The target is a DUF6514 family protein from Eubacteriales, possibly a single domain of it: MQYLYRPNECQMTFQEAGARQVYGIDCYRRDRKDAPPVAQYRDVSIDRGEMDRLADRCNRGQLDPLQLEDVILDAIL

The starting nanobody, numbered sequentially along its chain: QVQLQESGGGLVQAGGSLRLSCAASGSISLINIWTWYRQAPGKQREWVATMYPLGTADYASSVEGRFTLSRDNAKNTVYLQMNSLKPEDTAVYYCNLLVNGKEYWGQGTQVTVSS

Co-folded model of the target and the binder:
């Protein structure tokens, strides 16, 4: 397929009281995986498994990255 | 632009409950992060709890099991249910909203827990 979805991660720090790995989702063009993502949402969930499953759904469904925000919003509701 | 207003604070006896609210003005993206902080007199502001866009929440160990985040997306409002309150929970509670790469802060609401 033309696009590849993968979880991303970054660290949020809560005033030195705690550091937390937070996960989101990236979309890459398959022919340009070394380029920056064509769509990206950070800071979506602390559950890596949840983001892995979302990325898998996007890949299986051949999601157009223009629809990625709508997919995330549907998961919120 | 976006303004936050906390409410629901007050005086309660130890073992009691309060529910704090934080409402955002205007239309905001639902891909957002809500955080509660608190600050007791003479102490540094401390993190209490965070709610992420997909509904998972993370809590400071001092409040886990006693405090619960929830939200009403139609009202752009997050709630902090505080049960089994202790005198050490006494503080001004502040909400923080991270959306579109910007942080917004409320002015705080006082919670006082008497023994």
């Amino acid at each position: 397929m033309q696009y590849l979805y993968r979880p991303n991660e970054c660290q949020m720090t809560f005033q030195e009281a705690g550091a937390r790995q937070v996960y989101g989702i990236d979309c890459y063009r398959r022919d340009r995986k070394d380029a920056p993502p064509v769509a990206q949402y950070r800071d979506v969930s602390i559950d890596r498994g949840e983001m892995d499953r979302l990325a898998d759904r996007c890949n299986r469904g051949q999601l157009d990255p223009l629809q990625l925000e709508d997919v995330i919003l549907d998961a919120i509701l | 632009q976006v303004q936050l207003q906390e409410s629901g604070g007050g005086l309660v006896q130890a073992g009691g409950s309060l529910r704090l609210s934080c409402a955002a003005s205007g239309s905001i993206s639902l891909i957002n992060i809500w955080t509660w902080y608190r600050q007791a007199p003479g102490k540094q502001r401390e993190w209490v709890a965070t709610m992420y866009p997909l509904g998972t929440a993370d809590y400071a160990s001092s409040v886990e099991g006693r405090f619960t985040l929830s939200r009403d997306n139609a009202k752009n409002t997050v709630y902090l249910q505080m049960n089994s309150l202790k005198p050490e929970d006494t503080a001004v509670y502040y909400c923080n909203l991270l959306v579109n790469g910007k942080e917004y802060w409320g002015q705080g609401t006082q919670v006082t827990v008497s023994s």

Every structure and binding outcome here comes from computation, not measurement.

Problem: Does I31R, in the binder's CDR1, help or hurt predicted binding?

Solution: It hurts. A branched hydrocarbon becomes a long cation, but neither version has a reliable pose, so contacts cannot explain why. The starting design remains the incumbent, the best so far.

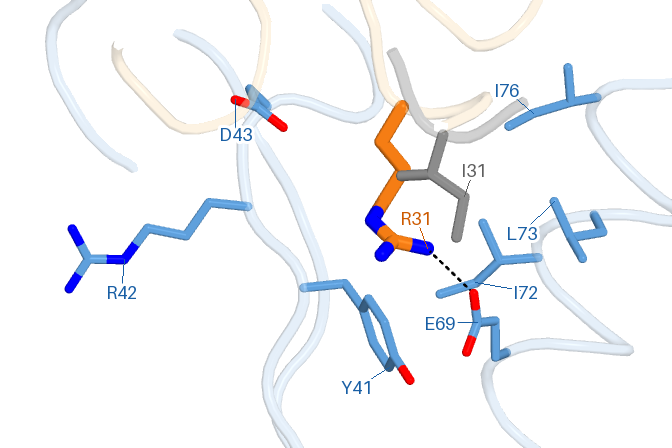
I31R near target Y41, E69 and I72, with the old side chain gray, the new one orange and target residues blue. These views use one predicted model apiece and draw its polar contacts as dashes; the discussion ignores those that don't recur across predictions.

Problem: If you tried I31V+Y52T+L54I+T56A, what would you anticipate for binding?

Solution: Essentially no predicted change. The mutant does acquire a pose: its V31 meets target Y41, V44, I72 and L73, while in CDR2, T52 meets target S45 and I46, and I54 meets V44, E50 and A75. Binder A56 makes no lasting contact. This largely hydrophobic fit brings no clear advantage, so the incumbent stays.

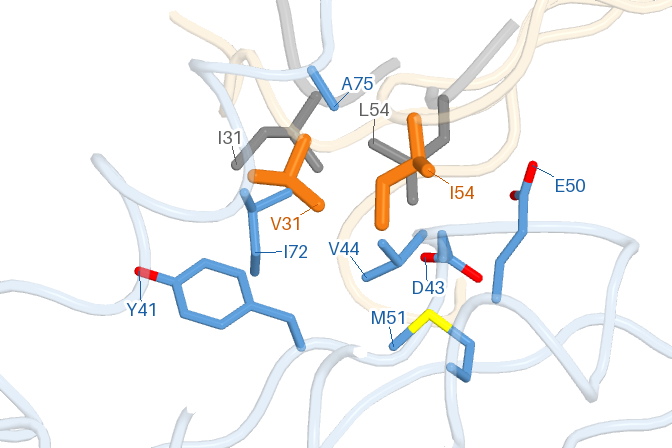
L54I and I31V near target Y41, V44, I72 and A75.

Problem: Relative to the incumbent, would I31L+P53E+L54F+D58F be expected to raise or lower binding?

Solution: Lower it, most likely. CDR2 gains two aromatic rings and trades proline for an acid, but with no dependable pose, the cause is unclear.

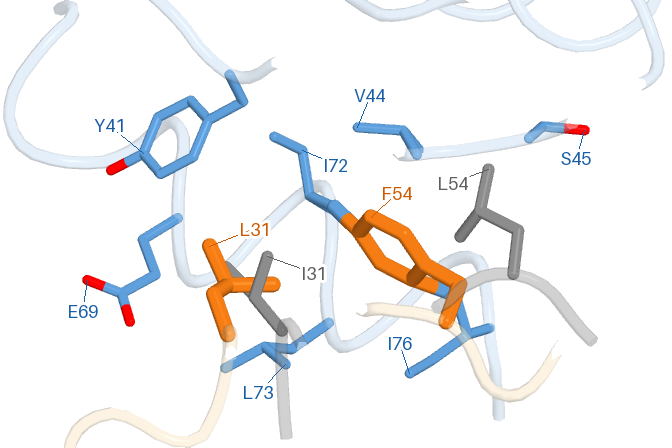
L54F and I31L near target Y41, V44 and I76.

Problem: After I31Q, does predicted binding go down?

Solution: Yes, it does, and the pose stays unresolved. Both glutamine and arginine fare worse than isoleucine, suggesting that binder position 31 prefers a nonpolar side chain.

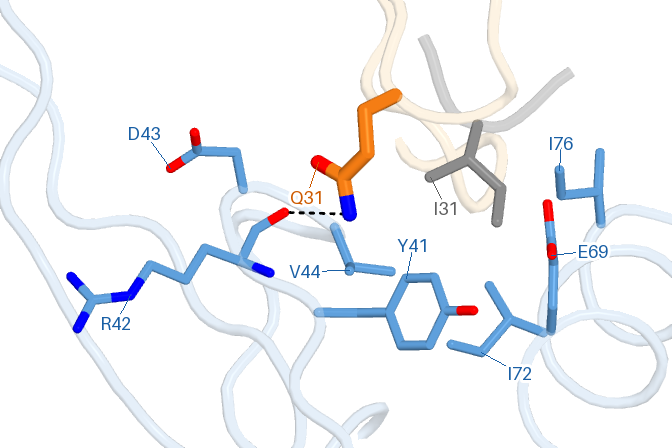
I31Q near target Y41, E69 and I72.

Problem: Is T50M+L54V predicted to help or hurt?

Solution: To hurt. One CDR2 side chain grows longer and greasier while another shrinks. No convincing pose emerges to show which matters.

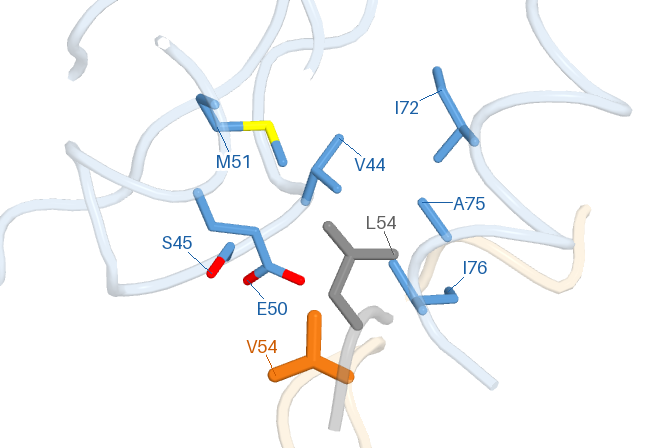
L54V near target V44, E50 and A75.

Problem: What would you expect for binding if you tried Y52R?

Solution: A predicted decline. This lone mutation suggests that CDR2 position 52 suits an aromatic ring better than a flexible cation, although there are no trustworthy contacts to check.

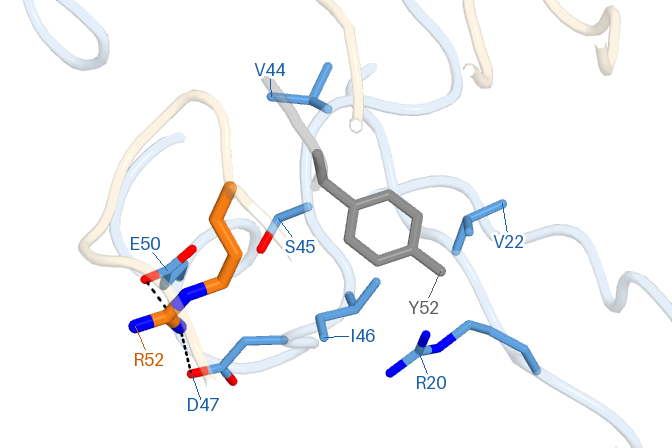
Y52R near target R20, V22 and I46.

Problem: Would S29D+P53N+T56N+L98Y be expected to raise or lower binding?

Solution: Lower it, most likely. Polar groups change across all three CDRs, yet the binder still finds no definite pose, leaving the decline unexplained.

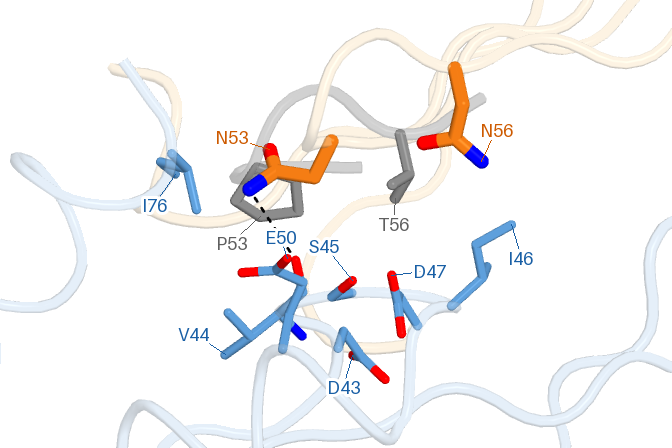
P53N and T56N near target D43, S45 and I46.

Problem: With P53K, does predicted binding fall?

Solution: No, it rises sharply, and the mutant becomes the incumbent. A pose now forms in which binder K53 lies along a target loop. It hydrogen-bonds to the backbone of R42, rests against D43 and V44, and pairs backbone to backbone with V44.

Proline lacks an amide hydrogen and restricts the chain, so replacing it may permit this pairing. Lysine itself probably matters too, since glutamate and asparagine gave no pose, albeit alongside other mutations.

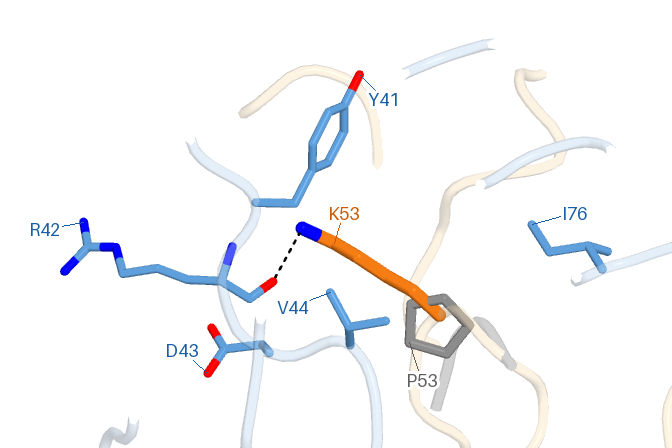
P53K near target R42, D43 and V44.

Problem: Does L54I+A57N help or hurt the incumbent's predicted binding?

Solution: It hurts badly, and the pose is lost. Binder L54 had bonded backbone to backbone with target V44 and nestled against V44, E50 and A75, while binder A57 only grazed I46. Isoleucine branches nearer the backbone and may disturb this fit, but A57N could also contribute.

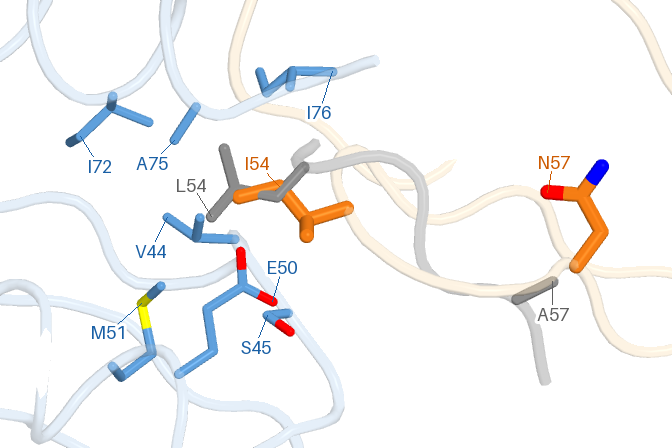
L54I and A57N near target V44, E50 and A75.

Problem: If you tried L30E+L54I, what outcome would you anticipate?

Solution: A steep predicted decline, with no reliable pose. Binder L30 had covered target I76 and L77, a greasy surface ill suited to glutamate. L54I again alters the residue beside target V44. Its recurrence makes it suspect, although it is untested alone and appeared in an earlier neutral mutant.

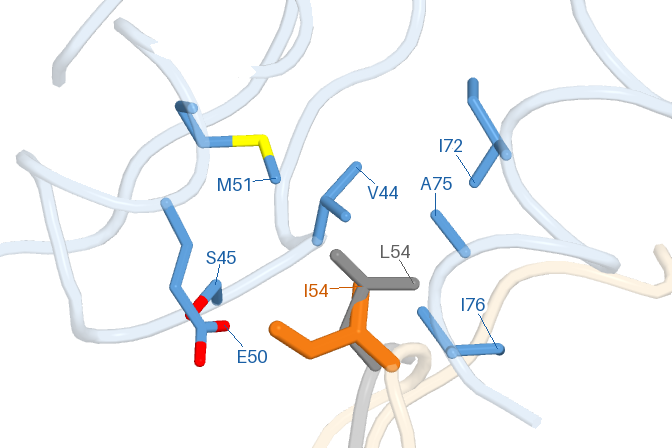
L54I near target V44, A75 and I76.

Problem: Would Y52F+Y59F be expected to raise or lower binding?

Solution: Neither; it likely stays level, and the incumbent is kept. Binder F52 retains the tyrosine's contacts with target M12, V22 and I46 but loses D43. Binder Y59 had hydrogen-bonded through its backbone to target R20, which F59 only brushes. Neither hydroxyl appears essential.

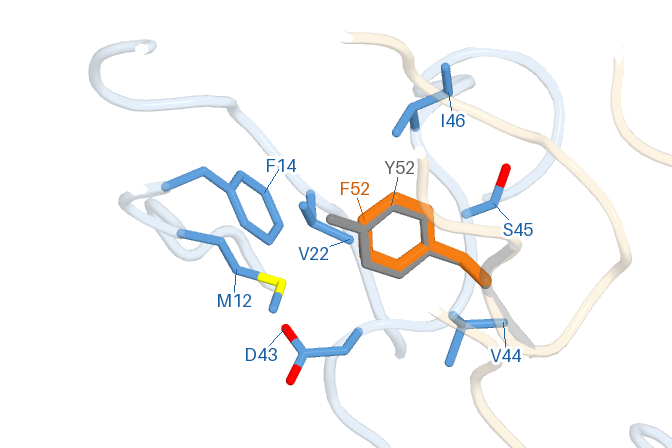
Y52F near target M12, V22 and I46.

Problem: After I31L+Y59F, does predicted binding go down?

Solution: Yes. Binder L31 keeps target Y41, E69 and L73 but loses I72, while F59 preserves the backbone bond to R20. Binder L30 shifts from target L77 to L73, and binder I33 and L54 pick up D43 and I76, respectively. Since Y59F was tolerated in the previous pair, leucine's poorer fit against the target helix is the likelier cause.

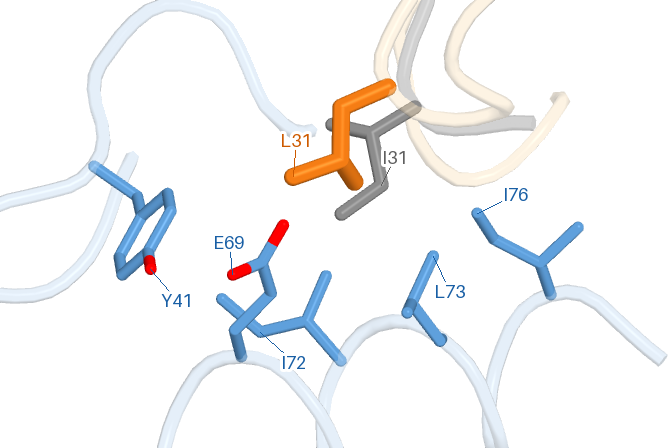
I31L near target Y41, I72 and L73.

Problem: Does Y52F+D58S help or hurt, as modelled?

Solution: It helps, and both mutations join the incumbent. Binder F52 keeps all its target partners: M12, V22, D43 and I46. Binder D58 had formed a salt bridge with target R20 and leaned on I46, whereas S58 scarcely reaches either.

Elsewhere, binder K53 adds a backbone bond with target D43, binder I33 reaches D43, and binder L54 reaches S45. Closer seating of CDR2 may outweigh the lost salt bridge, though neither mutation can be credited alone.

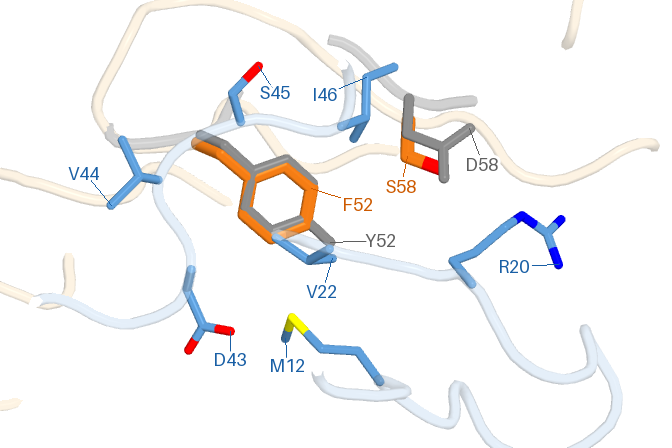
Y52F and D58S near target M12, R20, V22 and I46.

Problem: What would you anticipate for binding with I33V+Y59N?

Solution: A large predicted decline, with the pose gone. Binder I33 had rested on target D43, and binder Y59 had offered its backbone to R20. Asparagine has the same backbone atoms, so losing the ring might act indirectly, by unsettling the binder. The pair leaves the blame uncertain.

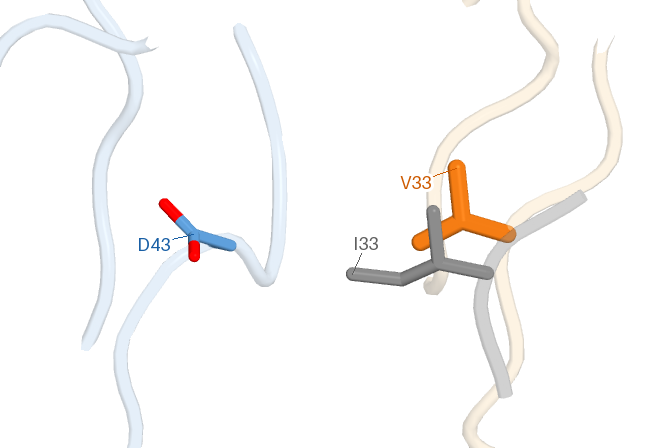
I33V beside target D43.

Problem: Relative to the incumbent, would F52I+L54F be expected to raise or lower binding?

Solution: Lower it greatly, and no credible pose survives. Position 52 loses the ring that spanned target M12, V22, D43 and I46. Position 54 gains one where leucine fitted among target V44, S45, E50, A75 and I76. Both remain hydrophobic, so shape probably matters.

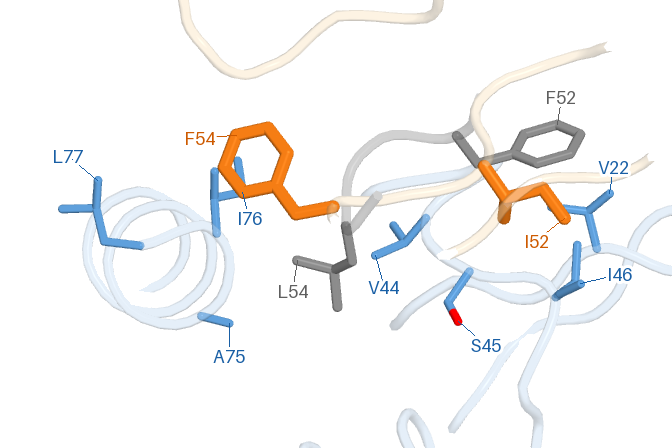
L54F and F52I, laid onto the earlier design's pose, near target V22, V44, I46 and I76.

Problem: After L30Y+F52Y+L54Y+S58Q, does predicted binding drop?

Solution: Yes, steeply, and the pose dissolves. Tyrosine was previously accommodated at binder position 52, and S58 had little contact to lose. Bulky rings replacing binder L30, against target I76, and L54, beside V44, are plausible culprits, but none is isolated.

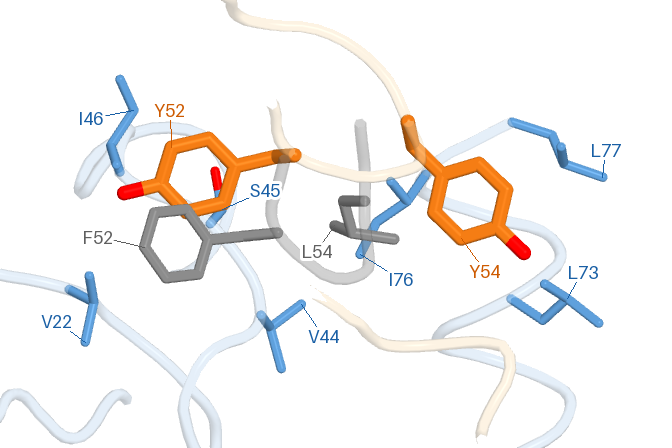
L54Y and F52Y near target V22, V44, I46 and I76.

Problem: Does I33V+T56S+A57T+K102V help or hurt predicted binding?

Solution: It helps, and all four are kept. Binder V33 eases away from target D43. Binder S56 loses threonine's hydrogen bond to target S45 but still lies against I46 and bonds to its backbone. Binder T57, like alanine, only skims I46, and CDR3 position 102 makes no steady contact before or after.

Binder S58 gains a hydrogen bond to target R20, while binder L54 lets go of S45. The new bond may contribute, but the contacts do not clearly explain the gain. I33V is evidently tolerable here, which casts suspicion on Y59N in their earlier pairing.

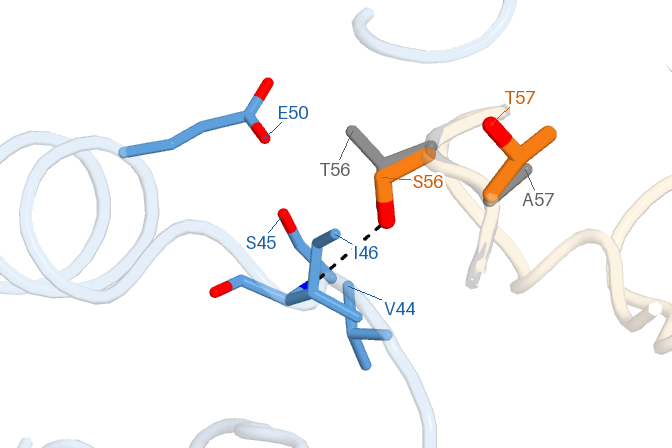
T56S and A57T near target S45 and I46.

The best design overall carries I33V+Y52F+P53K+T56S+D58S+A57T+K102V and is predicted to bind far better than the start, with a confidently modelled interface: QVQLQESGGGLVQAGGSLRLSCAASGSISLINVWTWYRQAPGKQREWVATMFKLGSTSYASSVEGRFTLSRDNAKNTVYLQMNSLKPEDTAVYYCNLLVNGVEYWGQGTQVTVSS

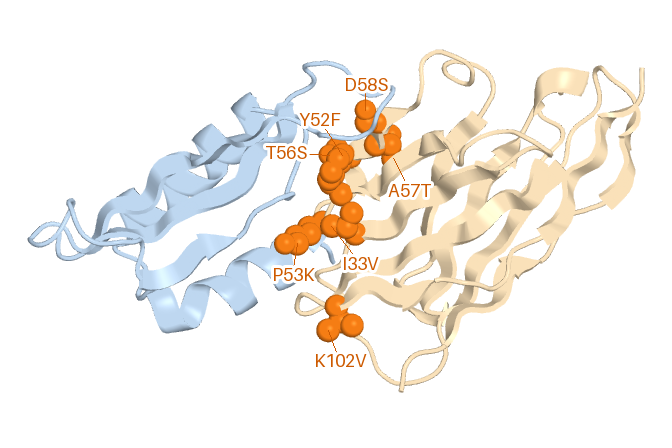
The final complex, with the target pale blue, the binder pale orange and side chains that differ from the start as orange spheres.

The predictions favor a binder whose CDR2 follows the target's R42–I46 loop, with K53 and L54 making backbone hydrogen bonds. Lysine at 53 is the only gain traced to a single mutation. Around it, they favor phenylalanine or tyrosine at 52 against target M12, V22 and I46, leucine at 54 against V44, A75 and I76, and small hydroxyl-bearing residues at 56 and 58 to bond with the I46 backbone and R20. Binder Y59 also holds R20 through its backbone, and a salt bridge there appears dispensable.

On either side, the models favor hydrophobic cover. Binder L30 lies on target I76 and L77, and binder I31 on Y41 and the E69–I76 helix. In the framework, Y37 meets target F14, and W47 covers M12, F14, E16, A17 and R20.

The predictions argue against proline at 53, arginine or glutamine at 31, and arginine at 52. Less firmly, because these came in combinations, they discourage replacing L30 or L54, putting leucine at 31, and removing the ring at 52 or 59.